A binder for this site on methylated-DNA–protein-cysteine methyltransferase from Clostridia faces a mixed surface, where leucine, isoleucine and alanine sit among amides and charged groups on helices and nearby loops. It has to cover the nonpolar side chains without stranding the polar ones away from water or a partner.

The target sequence is: MHQTHFYTYTTILGSITIADNGSAITHLIIGDPSTGIVASDANRIKGETPLILEAHRQLEAYLKGTRQSFDLPLAPAGTDFQQKVWNALREIPYGTTQTYTDIARAIGSPSASRAVGTACGRNPVLILTPCHRVIGTNGKLTGFAAGLDVKAALLQLEQANQHNENKGS

The starting binder is a nanobody: EVQLVESGGGLVQPGGSLRLSCAASDYTSSIPIMGWYRQAPGKGREFVAAIARSGRTLYADSVKGRFTISRDNSKNTVYLQMNSLRAEDTAVYYCAALSFTPFLRNYWGQGTQVTVSS

The two are predicted to dock like this:
Amino acid sequence: MHQTHFYTYTTILGSITIADNGSAITHLIIGDPSTGIVASDANRIKGETPLILEAHRQLEAYLKGTRQSFDLPLAPAGTDFQQKVWNALREIPYGTTQTYTDIARAIGSPSASRAVGTACGRNPVLILTPCHRVIGTNGKLTGFAAGLDVKAALLQLEQANQHNENKGS
Amino acid sequence: EVQLVESGGGLVQPGGSLRLSCAASDYTSSIPIMGWYRQAPGKGREFVAAIARSGRTLYADSVKGRFTISRDNSKNTVYLQMNSLRAEDTAVYYCAALSFTPFLRNYWGQGTQVTVSS
């Protein structure tokens, strides 16, 4: 069974479109759905499946700070190299960051930091594969499919929900 | 350095109302997301409400329908109107600002006490 569905939600981050393949989440895109490759694909049927609804429920809990990790089946399409990168991204703990060089080392390709950056930019499942947790070696925010303001908001939201120790009463 | 200054806390009876405000200093542009967290004695800090620059809001389930968050983008000020207050709303309320910066410290206010008791 190869039915694919998508649905768009309004969130504090803006519009978010989630797609599945009948058994796993394949896309989570932040931004205007009219320009998104998910909603424009004629092979996808608009519909809020039980899996898409659950993904949205977990996303809302994450945004509220009551959830720090996701329990959802993911099936992003990509090359073997992209899959290695995306798998390594999912190991980055909530509220922390790693560099592109750290990820290149983790996947056994220590000289491939530029290719890692490209794979991060091709991440089809934003937030659930936490590419926002990867930053440049100088500590600066670089590249994010939904824009640097959203990347910064995700990082700041994660720190706020970790109960930052610098905010004693 | 960003400074957040909360005001509006106090003592109120159950069913009463309070309005909190929080002003962010040292910014010349709107902060993307501002919000409120609270911490009751002996408990962890919990999310209360947030508002984006666009006006989109997010509320914790425990306060939805009773609290209203709003903001004045020109002043980088966020407000929390708290209605139908309950004893479980007693906490120190902290303002938070989520914005782009290479330095993530100093995004919390000092807190303002809200006490709901009969």

Both chains are numbered sequentially, with no antibody numbering scheme. All structures and binding effects here are computed, and none is measured. Replacements are always in the binder, and each mutant is built on and compared with the current lead, initially the starting nanobody.

The first mutant combines R56N in CDR2 with R105E in CDR3, and predicted binding is improved. R56 lies against target T10 and G14 and hydrogen-bonds to the backbone of T11. The shorter N56 keeps that bond and rests on T11 itself. R105 has no lasting contact, whereas E105 bonds through its backbone to target Q156. Binder F100 loses touch with target A152. Either replacement could account for the gain, and both carry forward in the current lead.

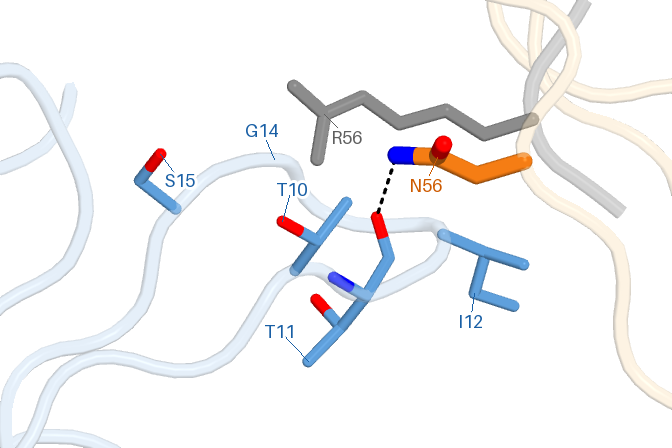
R56N beside target T10, T11, I12 and G14, with the old side chain gray, the new one orange and the target blue. In every panel, a dashed line is a polar contact in that particular model; the description keeps to bonds found in a majority of the models.

With E105L, the modelled interaction gets weaker. The backbone bond to target Q156 disappears and leucine only grazes that residue, although binder F100 picks up target A153. Since leucine has the same backbone groups as glutamate, the side chain probably acts indirectly, through the shape of the loop. E105 stays.

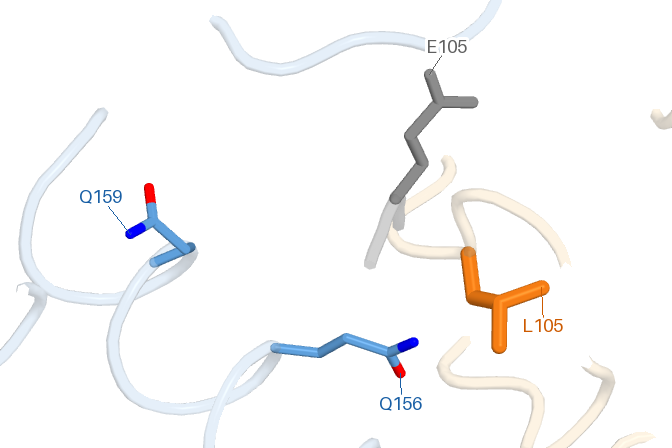
E105L near target Q156 and Q159.

The CDR2 pair N56D and T57S is predicted to be very harmful. In the current lead, N56 bonds to the backbone of target T11, while T57 just brushes I12. The mutant has no reliable docked position. Aspartate lacks asparagine's side-chain hydrogen-bond donor, which could matter opposite a backbone carbonyl, but T57S may contribute too. Neither is kept.

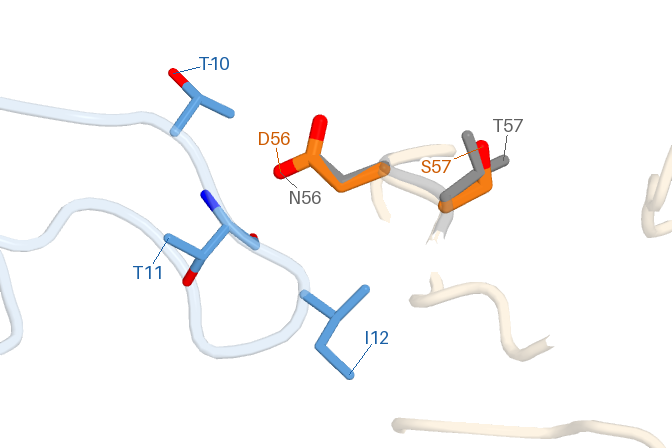
N56D and T57S overlaid on the earlier design's pose, near target T10, T11 and I12.

For L58Y, also in CDR2, predicted binding is greatly reduced. L58 nestles against target I12, L63 and K64, a patch suited to a flexible aliphatic group. With tyrosine, the complex cannot be placed with confidence. Its larger ring and polar hydroxyl probably fit that patch poorly, and leucine remains.

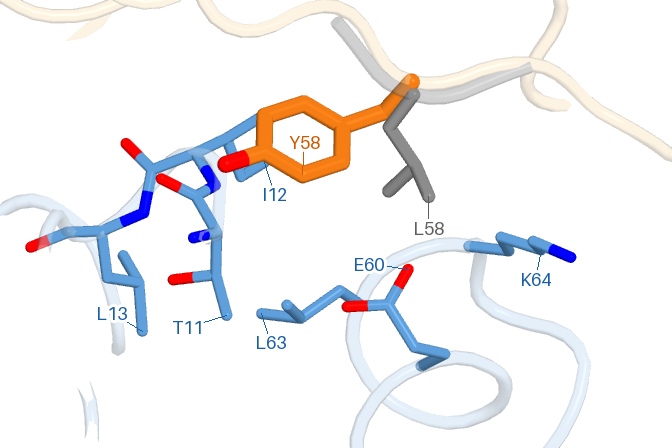
L58Y overlaid on the earlier design's pose, among target I12, E60, L63 and K64.

F103P in CDR3 makes the modelled interaction stronger. Neither residue holds a steady contact with the target, but elsewhere binder R45 gains a hydrogen bond to the backbone of target A160, and binder L104 reaches target A152. Proline restricts the backbone, so it may favor a loop shape that presents its neighbors better. This mutant becomes the current lead.

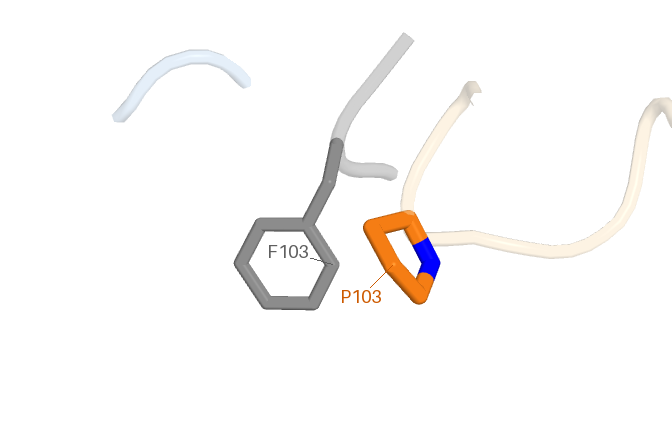
F103P, with no target residue close enough to be drawn.

L58I is predicted to be harmful. Isoleucine touches the same target residues as leucine, I12, L63 and K64, yet other contacts go: binder A52 with target I12, binder N56 against the T11 residue, and the bond from binder R45 to target A160. Branching nearer the backbone may shift how the nanobody sits. Together with L58Y, this suggests that shape matters here as well as hydrophobicity. L58 is retained.

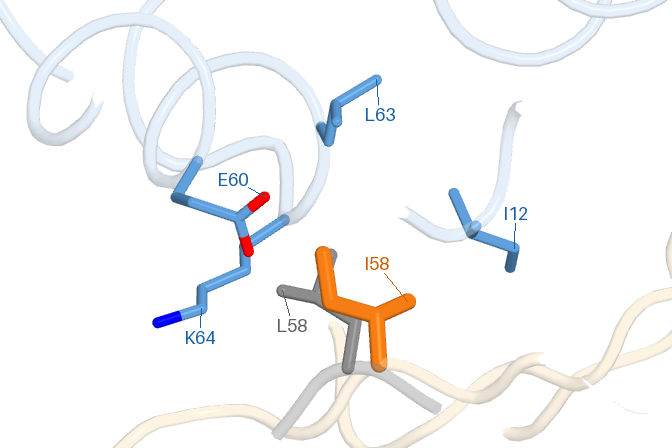
L58I beside target I12, L63 and K64.

When A52I in CDR2 joins L98F, L104S and E105Q in CDR3, the modelled interaction gets much weaker. All four original residues engage the target: A52 at I12, L98 at Q156 and L157, L104 at L141, A152 and Q156, and E105 at Q156. No dependable pose emerges for the mutant. Crowding at 52 or 98 and lost nonpolar surface at 104 are plausible causes, but they cannot be separated. The set is dropped.

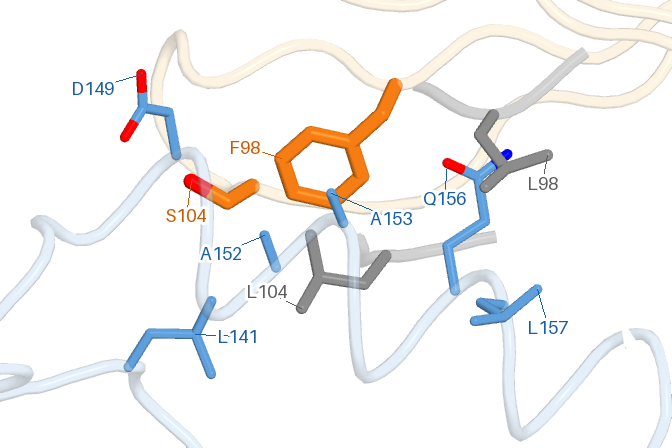
L98F and L104S near target L141, A152, A153, Q156 and L157.

N106S in CDR3 reduces predicted binding. N106 leans on target Q156 and hydrogen-bonds to its backbone, while serine makes only glancing contact with Q156 and Q159. The smaller residue seems to surrender both the bond and the close fit, with nothing in exchange. The current lead stands.

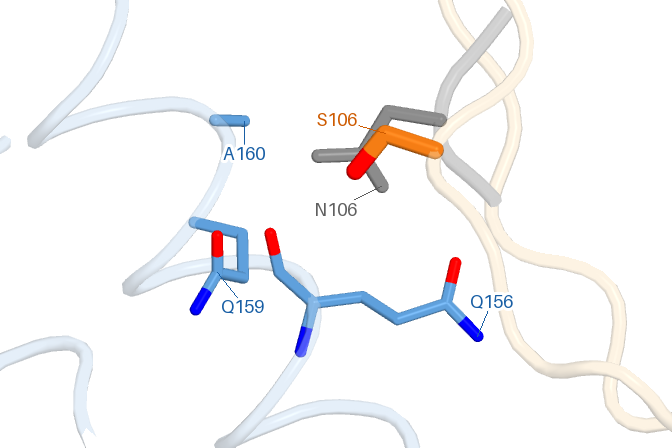
N106S near target Q156, Q159 and A160.

Combining N56Q, L58K, Y59L and L104F is predicted to be highly harmful. These alter the residue bonded to target T11, the leucine over I12, L63 and K64, a tyrosine that skims K64, and the leucine against L141, A152 and Q156. The mutant's placement is uncertain. A lysine at 58 would bring positive charge to a largely nonpolar patch beside target K64, making it a suspect, though its effect is not isolated. None carries forward.

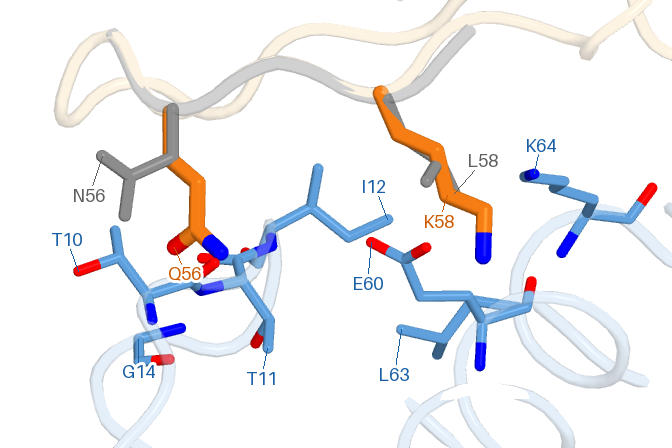
L58K and N56Q overlaid on the earlier design's pose, near target T11, I12, L63 and K64.

Predicted binding is also sharply reduced by N56K, Y59F, L104W and N106H together. N56 and N106 supply hydrogen bonds to the target backbone at T11 and Q156, L104 covers nonpolar surface, and Y59 is marginal at target K64. With no trustworthy pose, new contacts cannot be assigned. Added bulk at the three engaged positions may disrupt the fit, and the current lead is unchanged.

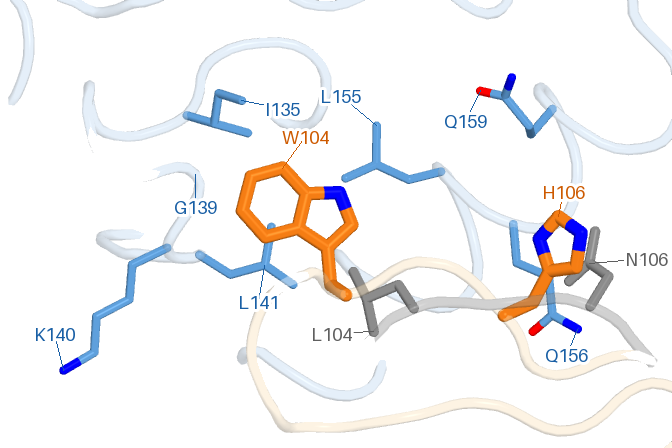
L104W and N106H near target L141, L155, Q156 and Q159.

L104M alone weakens the modelled interaction. Leucine contacts target L141, A152 and Q156, whereas methionine settles on nothing. Binder R45 also loses its bond to target A160, and binder N56 no longer rests on target T11. A branched, less flexible side chain may anchor this part of CDR3 better, so L104 stays.

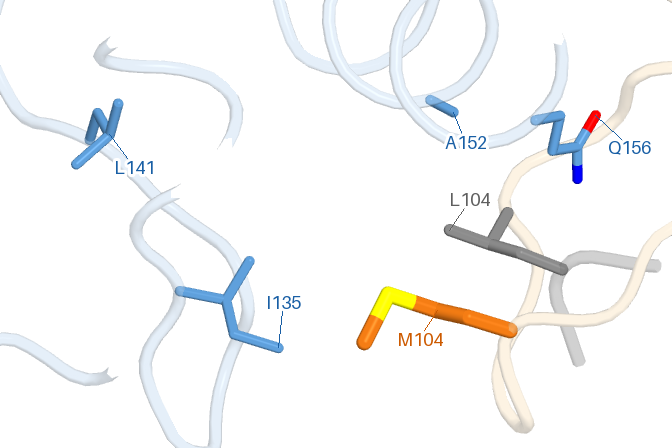
L104M near target I135, L141, A152 and Q156.

N106P is predicted to be helpful. Proline gives up asparagine's hydrogen bond but lies against target Q156 and A160. The backbones of binder F100, T101 and P103 now bond to Q156, while the bond from binder R45 to target A160 is lost. Proline probably organizes the loop around Q156, a compensation that serine does not offer. P106 enters the current lead.

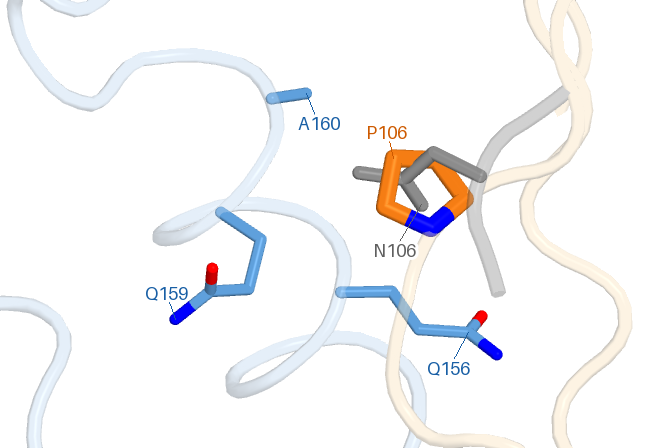
N106P beside target Q156, Q159 and A160.

With P32I in CDR1 and L98I, F100T and P102R in CDR3, predicted binding is improved. I32 reaches target D149, where P32 has no stable contact. I98 adds target A153 to leucine's contacts with Q156 and L157. T100 keeps phenylalanine's contact with D149 but loses A153 and the backbone bond to Q156. R102, unlike the detached P102, bonds to Q156 through its backbone.

Elsewhere, binder P103 meets target L141, binder T101 and P103 lose their bonds to Q156, and binder N56 eases away from target T11 while staying bonded to its backbone. The gain may come from a better overall fit along the helix, with no single replacement identifiable as the cause. All four join the current lead.

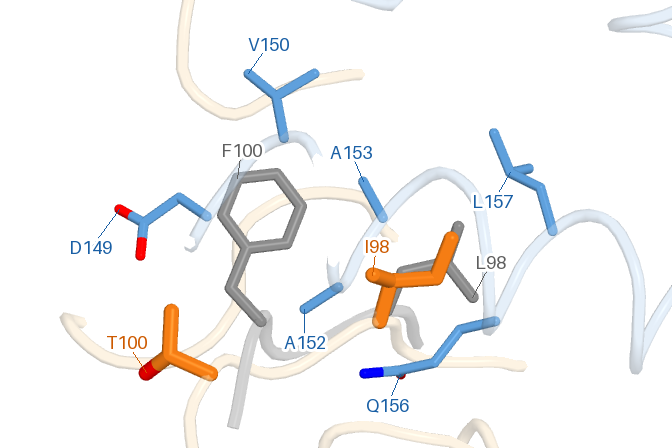
L98I and F100T near target D149, A153, Q156 and L157.

Y59W with P106Y leaves the modelled interaction far weaker. Y59 hardly reaches target K64, while P106 now sits against target Q156 and Q159. The mutant yields no convincing pose. Losing proline's constraint could undo the loop's fit, though the bulky tryptophan may also interfere. Both are discarded.

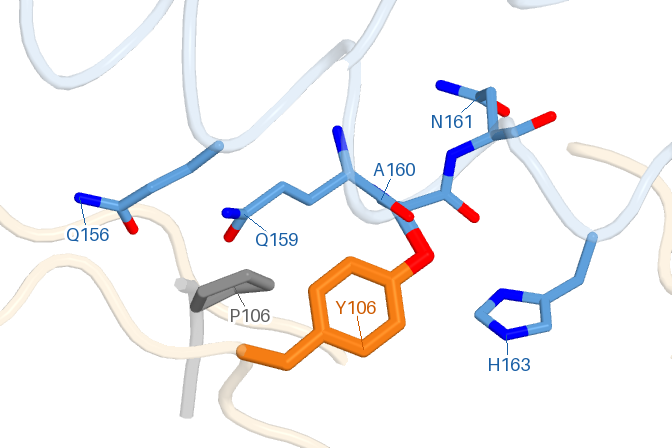
P106Y near target Q156, Q159 and A160.

S29F in CDR1, together with I98L, T100S and L104I, leaves predicted binding essentially unchanged. Position 29 has no steady target contact either way. L98 keeps target Q156 and L157 but loses A153, S100 loosens threonine's contact with D149, and I104 meets Q159 where leucine now meets L155. Binder R53 gains a salt bridge to target D149, while binder R45 and P106 lose target H163 and Q159, respectively. Gains and losses may cancel, and the current lead is kept.

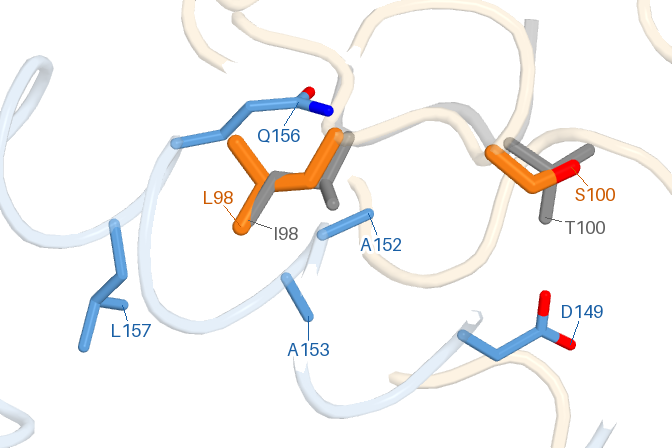
I98L and T100S near target D149, A152, A153, Q156 and L157.

The best design overall carries P32I, R56N, L98I, F100T, P102R, F103P, R105E and N106P. Its predicted binding is greatly improved over the start, with a confidently modelled interface.

Its sequence is: EVQLVESGGGLVQPGGSLRLSCAASDYTSSIIIMGWYRQAPGKGREFVAAIARSGNTLYADSVKGRFTISRDNSKNTVYLQMNSLRAEDTAVYYCAAISTTRPLEPYWGQGTQVTVSS

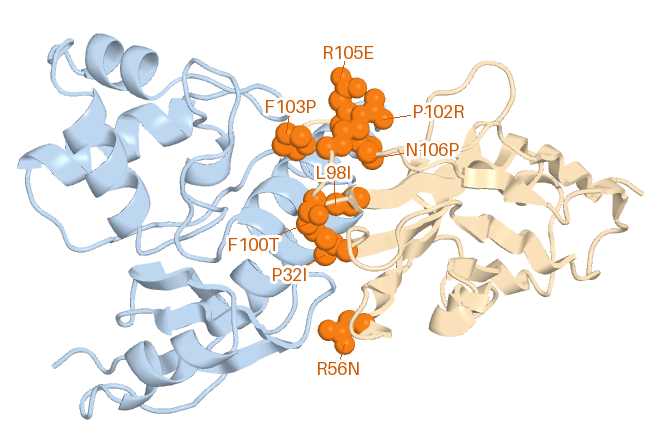
The whole final complex, with the target pale blue, the binder pale orange and side chains that differ from the start as orange spheres.

The predictions favor a binder that covers two regions. At target I12, L63 and K64, they prefer leucine at binder 58 over isoleucine or tyrosine. Binder I33 and A52 add nonpolar contact with I12, F47 and D61 meet K64 through packing and a salt bridge, and N56 offers a hydrogen bond to the backbone of target T11.

Along the helix from target D149 to N161, they favor a CDR3 whose backbone bonds to Q156, supported by prolines at binder 103 and 106. Branched aliphatic residues suit binder 98 and 104, and glutamate does better than leucine at 105. Binder I32 and T100 cover target D149, while framework Y37 and W108 cover A160, with Y37 also bonding to N161. Avoid methionine at 104 and serine at 106. Aromatics at 98, 104 or 106, and aspartate, glutamine or lysine at 56, also warrant caution, although their poor predictions come only from mutants with several replacements.